# Reading the mutations in a nanobody against a PRD domain protein

The target is the PRD domain protein EF_0829/AHA_3910, from Morganellaceae: MVKNNLEPMEVTKELLLTISDRLKEIGSYTTNIQQQMMESHVKAMVLRAKTGELLPAVDKSLFTDISLESMQLAEQIINMLPGLAIEEAWLLSVHFEIARANS

The starting binder is a nanobody: QVQLQESGGGLVQPGGSLRLSCAASGSIFNVIAVGWYRQTPGNQRELVATILAGLRPRYADSLKGRFTISRENAENTVYLQMNSLKPEDTAIYYCKYVTWDRDGNPREYWGQGTQVTVSS

Structure prediction before any mutation:
């Protein structure tokens, strides 16, 4: 559980370090461009968790084939923050699918 | 500004084939998914095929392997190969891209649609 009193930038860094460690454990990596987009997404997600702003609607049917491994990692990450919708995990997991495809 | 243009539709006899194309005219940032949908009058658009992040084709169960979605790397173009066409495949076919914008949020783009008519 990420501490409640951290600034959004510090929370974002902590989540990204966790993601980096988990990707290394499974032999995956991000390219520089992939990493920049994932960081932007994680920063936006952290701000939504802090402000209560809602995620824009997403089409569930696009995400039904996400691998169990990527989805489990995404759920682990969103559960480090309070109040995030499961749709955040679907979107986050796509970054992990992309990283796994690099290997 | 991103615009999507479908092409390749038309009139075809039952059993025939068509190849639809969806070309993006503009900068598209990191793609989450591309998909093909179809719509008949009085009905909602239904999903036909998707590629999540360009890696995972998935198809509506009713197609039974008759359609294939694919993507051309360098041109940001996605295709739908439709084989063994049946009259019930008659519809307007739309492509959709879903992307992350520069702030890491999802954004949808829809094409204008292309008519496919399967008739004797």
């Amino acid at each position: 559980m990420v501490k409640n009193n951290l600034e959004p930038m510090e929370v974002t860094k902590e989540l990204l370090l966790t993601i980096s460690d988990r990707l290394k454990e499974i032999g995956s990596y991000t390219t520089n461009i992939q990493q920049q987009m994932m960081e932007s997404h994680v920063k936006a997600m952290v701000l939504r968790a802090k402000t209560g702003e809602l995620l824009p609607a997403v089409d569930k049917s696009l995400f039904t084939d996400i691998s169990l491994e990527s989805m489990q990692l995404a759920e682990q990450i969103i559960n480090m923050l309070p109040g995030l919708a499961i749709e955040e995990a679907w979107l986050l997991s796509v970054h992990f699918e992309i990283a796994r495809a690099n290997s | 500004q991103v615009q999507l243009q479908e092409s390749g539709g038309g009139l075809v006899q039952p059993g025939g084939s068509l190849r639809l194309s969806c070309a993006a005219s503009g900068s598209i940032f990191n793609v989450i998914a591309v998909g093909w949908y179809r719509q008949t009058p009085g009905n909602q658009r239904e999903l036909v095929a998707t590629i999540l992040a360009g890696l995972r084709p998935r198809y509506a169960d009713s197609l039974k392997g008759r359609f294939t979605i694919s993507r051309e790397n360098a041109e940001n173009t996605v295709y739908l190969q439709m084989n063994s066409l049946k009259p019930e495949d008659t519809a307007i076919y739309y492509c959709k891209y879903v992307t992350w914008d520069r702030d890491g949020n999802p954004r949808e783009y829809w094409g204008q649609g292309t008519q496919v008519t399967v008739s004797s």

The site is mostly helical. Target L62, F63, L91, V94 and I98 offer nonpolar surface, with polar R48, D59, D65 and E97 also within reach. The binder approaches with all three CDR loops and some framework, numbered sequentially rather than by an antibody scheme.

Structures and binding effects alike come from computer modelling, not measurement. Each step mutates the best design so far, called the parent, and is compared with it.

## Step 1: L52W and G104S

What happens with tryptophan at CDR2 position 52 and serine at CDR3 position 104?

Prediction: The pair binds much more weakly, so the parent stays. Binder L52 rests on target F63 and V94, whereas tryptophan lies against L62 and D65 and hydrogen-bonds to the L62 backbone. The serine meets target H41, but binder Y37 loses its hydrogen bond to target D59. Either mutation could be responsible.

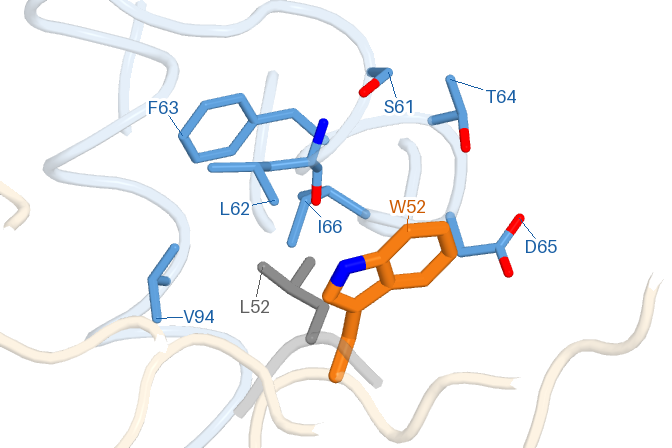
L52W beside target L62, F63, D65 and V94, with the old side chain gray, the new one orange and target residues blue. In every panel, a dashed line is a polar contact in that particular model; the text goes by what most predictions agree on, which may be fewer bonds.

## Step 2: L55I

Does the branching of this CDR2 side chain matter?

Prediction: Binding is about the same, and the parent is kept. Both isomers touch target A101, suggesting that either shape serves. Binder R58 loses a hydrogen bond to the target S61 backbone at no evident cost.

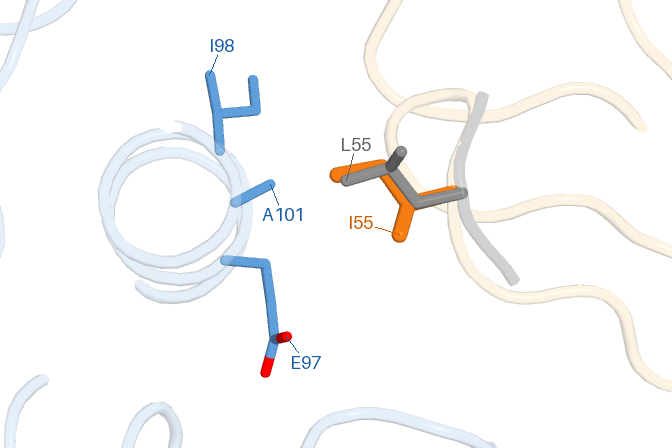
L55I near target E97, I98 and A101.

## Step 3: G54P and E108N

What follows from proline in CDR2 and a neutral amide in CDR3?

Prediction: This design binds more tightly and becomes the parent. Binder G54 has no stable contact, while proline sits against target E97, I98 and A101 and may stiffen the loop. Binder E108 only brushes target D59; asparagine removes a possible charge repulsion and hydrogen-bonds to the target A57 backbone. Their separate contributions are unknown.

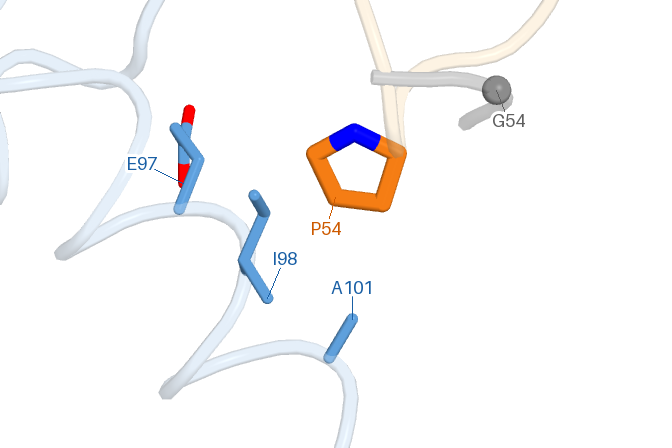
G54P with target E97, I98 and A101.

## Step 4: G104S and P106F

How does CDR3 take two larger side chains?

Prediction: Much weaker binding results, and neither is kept. Binder G104 skims the target, while serine presses on S40 and H41 and hydrogen-bonds to the H41 backbone. Phenylalanine retains the proline's contacts with target P56 and L91 but trades L55 for V58. Replacing both glycine and proline may disturb the loop's shape.

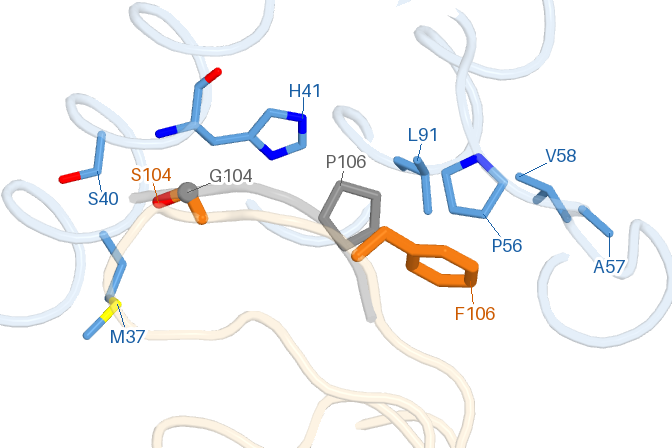
P106F and G104S among target S40, H41, P56, V58 and L91.

## Step 5: N105Y

What does an aromatic ring do at this CDR3 position?

Prediction: The mutant binds far more weakly and is dropped. Binder N105 hydrogen-bonds to target R48. Tyrosine instead lies on target P56 and bonds to the L54 backbone, apparently a poor exchange for a short polar group that reaches the arginine.

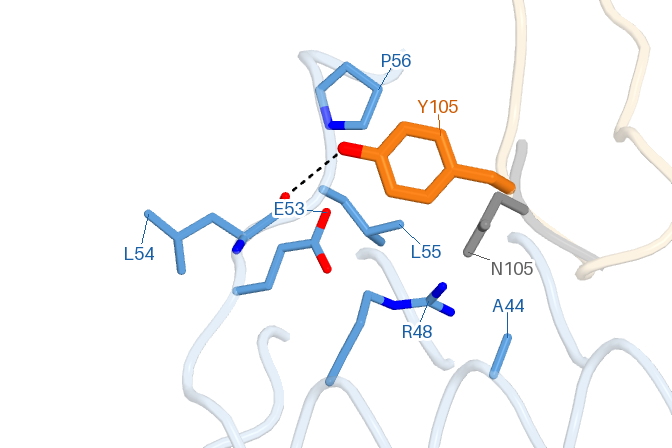
N105Y with target R48, L54 and P56.

## Step 6: L52I

How does isoleucine compare with leucine here in CDR2?

Prediction: It binds more weakly, so leucine stays. In this parent, binder L52 touches target F63, I66 and V94. Isoleucine swaps I66 for L62. The two are equally large and similarly nonpolar, so shape probably matters.

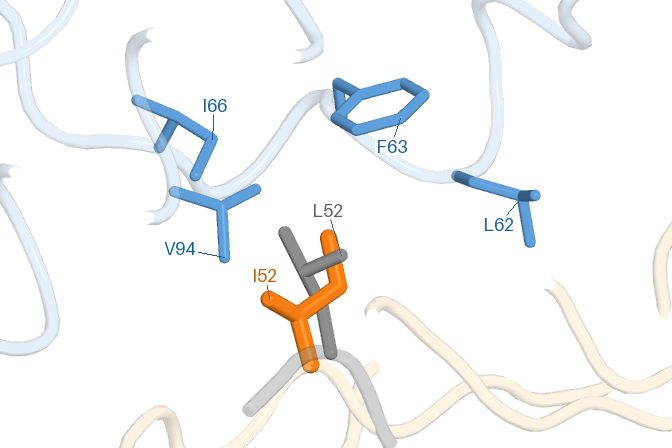
L52I among target L62, F63, I66 and V94.

## Step 7: G104A

What is the effect of one added methyl group in CDR3?

Prediction: Binding weakens, and glycine remains. Alanine turns a glancing approach into firm contact with target S40 and H41. Added contact need not help: space may be tight here, or the loop may need backbone angles that suit glycine.

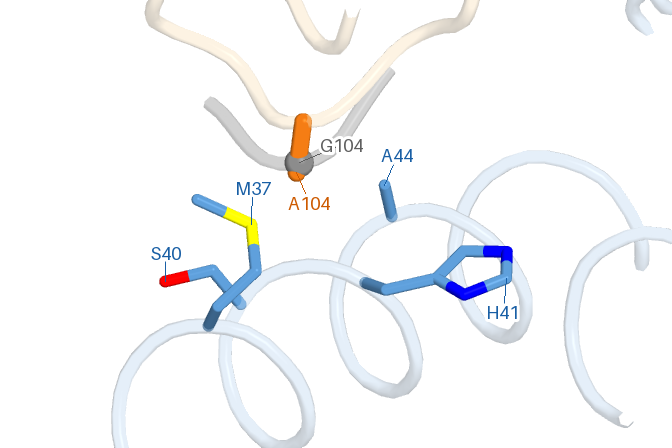
G104A facing target M37, S40, H41 and A44.

## Step 8: F29S, A53T and R107V

What comes of changing one residue in each CDR?

Prediction: The trio binds more tightly and is carried forward. In CDR1, serine gives up the phenylalanine's contact with target M37. In CDR2, threonine settles on target I98, which alanine only grazes. Neither residue at CDR3 position 107 holds a contact. The threonine is a plausible contributor, but it is not tested alone.

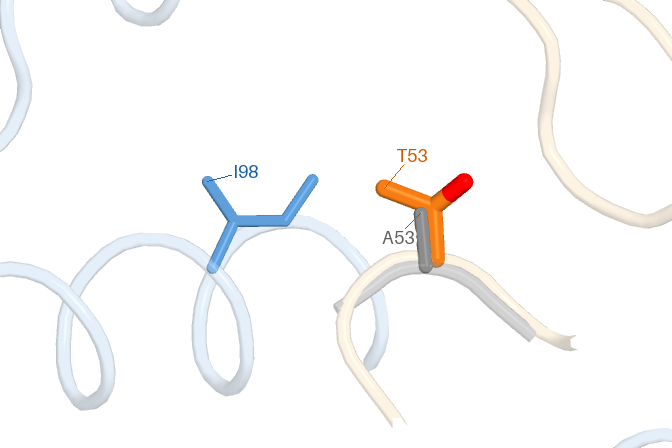
A53T next to target I98.

## Step 9: P54Y

How does tyrosine fare in place of the CDR2 proline?

Prediction: Binding is much weaker, so proline is retained. Of the proline's target partners, E97, I98 and A101, tyrosine keeps only I98. Binder T53 also leaves I98, and binder L47 and T50 leave target L62. The compact ring seems to help seat its neighbours.

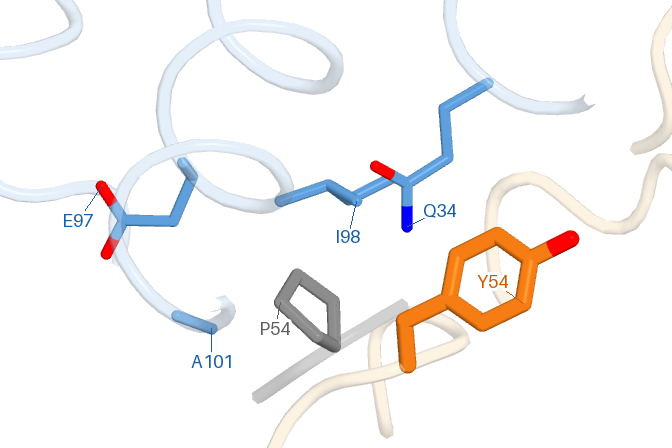
P54Y near target E97, I98 and A101.

## Step 10: R102S

Does this CDR3 charge make a difference?

Prediction: Binding hardly changes, and the parent stands. Binder R102 just brushes target S40, and serine has no lasting contact, so the arginine probably contributes little.

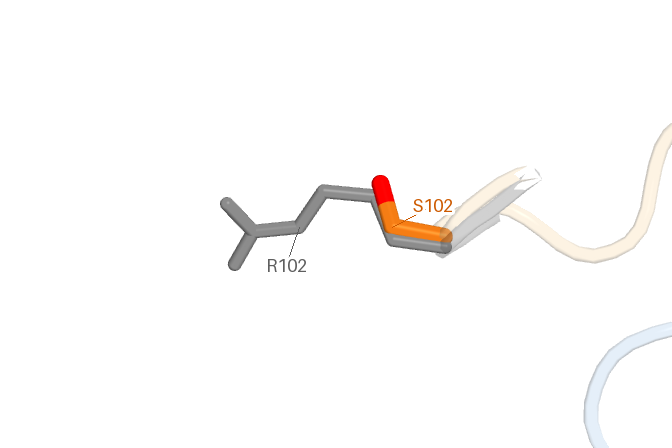
R102S, with no target residue close enough to be drawn.

## Step 11: V98L

What does a longer aliphatic side chain do at this CDR3 position?

Prediction: Tighter binding makes this the new parent. Binder V98 grazes target L62, and leucine extends toward F63 and L91 as well. It may fill a nonpolar gap, though such light contacts do not fully explain the gain.

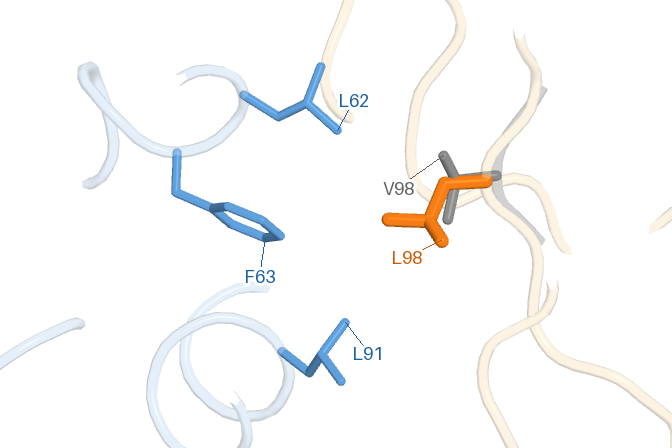
V98L beside target L62, F63 and L91.

## Step 12: T50S and L98F

What if CDR2 loses a methyl group while CDR3 gains a ring?

Prediction: The design binds about as tightly as the parent, which is kept. Serine loosens the threonine's contact with target L62, while phenylalanine replaces the leucine's light touches with packing on target V58 and L91. The effects may cancel, or both may be small.

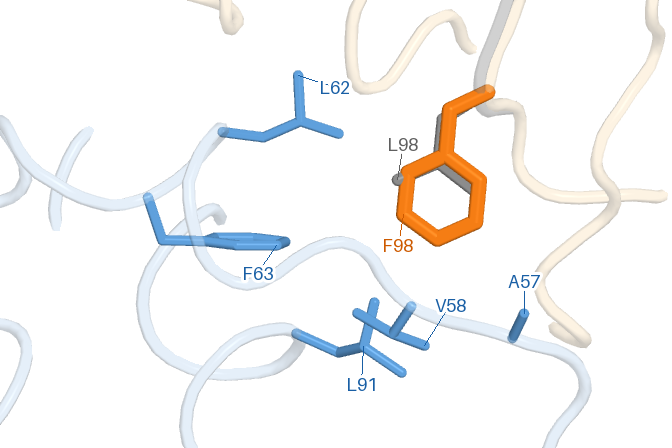
L98F with target V58, L62, F63 and L91.

## Step 13: L55F, K96E and G104F

How do two added rings and a charge reversal play out?

Prediction: Together they bind much more weakly and are discarded. Binder F55 keeps the leucine's contacts with target D65, I66 and E97. At CDR3 position 96, glutamate replaces a lysine that lightly touches acidic target D59, risking repulsion. Binder F104 lies on target M37, S40 and H41, and its backbone bonds to R48, while binder W100 loses M37. Crowding is possible, but no single cause is isolated.

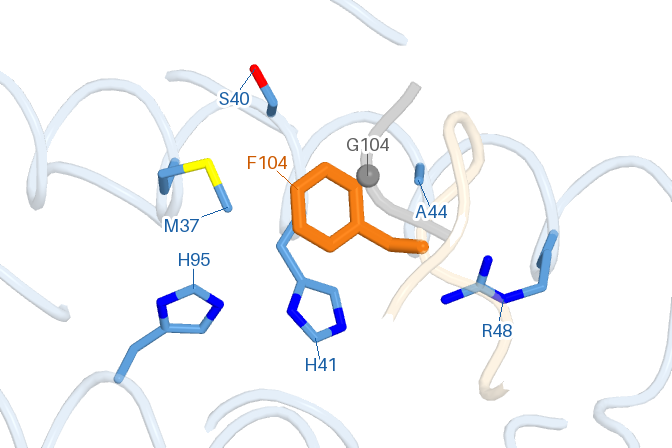
G104F among target M37, S40, H41 and R48.

## Step 14: N105S and P106A

What happens when these CDR3 neighbours both shrink?

Prediction: Weaker binding leaves the parent in place. Serine preserves the hydrogen bond to target R48. Alanine keeps target L91 but loses the proline's contacts with target L55 and P56. That loss is the likelier cause, although the mutations come together.

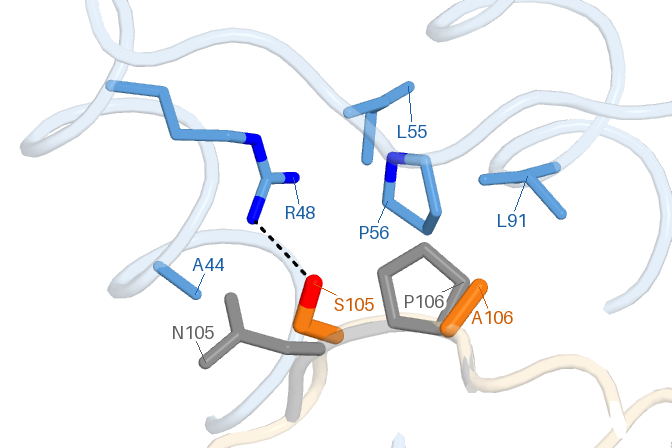
P106A and N105S near target R48, L55, P56 and L91.

## Step 15: L52F and L98F

How does the interface respond to phenylalanine in place of both leucines?

Prediction: It binds far more weakly, and both leucines stay. Binder F52 adds target L62 and V94 to the leucine's F63 and I66, and binder F98 packs against target V58, L62 and L91. Meanwhile, framework L47 loses target S61 and L62, and binder P54 loses A101, suggesting that the bulk shifts the binder.

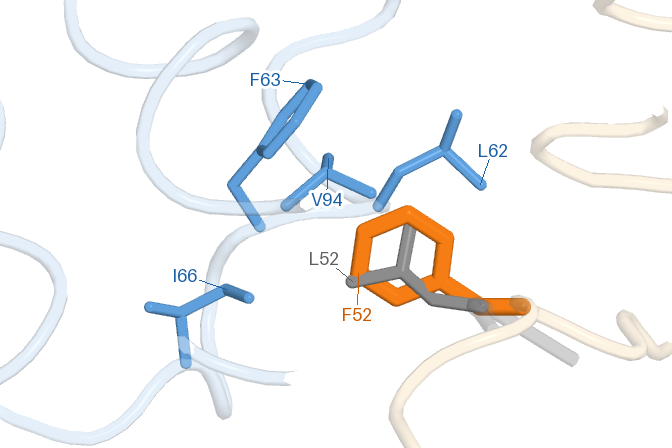
L52F in the double mutant, with target L62, F63, I66 and V94.

## Step 16: L52F

What does the CDR2 phenylalanine do alone?

Prediction: Binding is again much weaker, and the mutation is dropped. The ring keeps target I66 and gains V94 and E97, but leaves F63. Binder T53 loses target I98, and binder P54 loses E97 and A101. This mutation is enough for a large loss, probably by unseating CDR2.

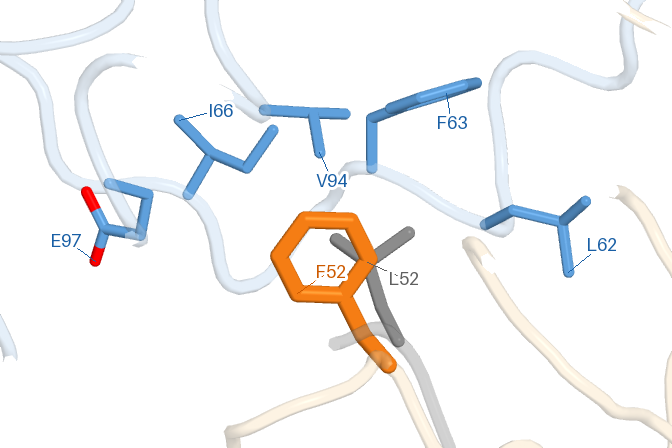
L52F alone, among target F63, I66, V94 and E97.

## The resulting design

The best design comes from step 11, carries F29S, A53T, G54P, V98L, R107V and E108N, and is predicted to bind much more tightly than the start.

Its sequence is: QVQLQESGGGLVQPGGSLRLSCAASGSISNVIAVGWYRQTPGNQRELVATILTPLRPRYADSLKGRFTISRENAENTVYLQMNSLKPEDTAIYYCKYLTWDRDGNPVNYWGQGTQVTVSS

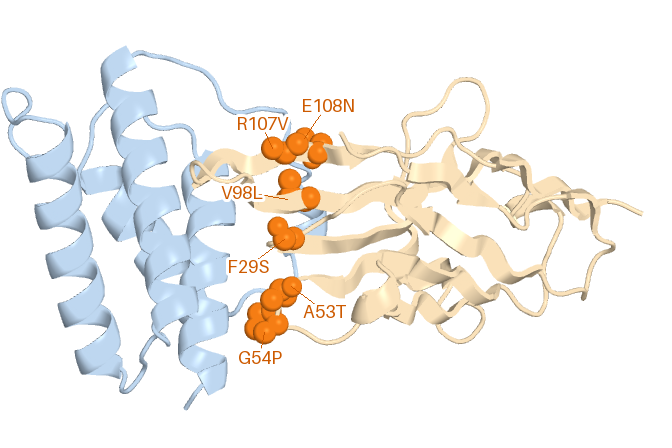
The final complex, with the target pale blue, the binder pale orange and side chains that differ from the start as orange spheres.

## What this target wants

In CDR2, the predictions favor leucine at 52 against target F63 and I66, and compact T53 and P54 against target I98. Position 55 accepts leucine or isoleucine in the parent where they are compared.

In CDR3, they favor leucine over valine at 98, glycine at 104, a short polar residue at 105 for target R48, and proline at 106 against target L55, P56 and L91. The favored design also bonds to the target A57 backbone through N108, while position 102 seems tolerant.

Binder W100 spans target M37, H41, L91 and H95, while binder Y37 and R58 pair with target D59 and D65. These three are never mutated, so their importance is inferred from contacts alone.

The predictions argue against aromatic rings at binder positions 52, 54 and 105, isoleucine at 52, and even a small side chain at 104. Throughout, a side chain that fits without displacing its neighbours seems to matter more than one that simply touches more of the target.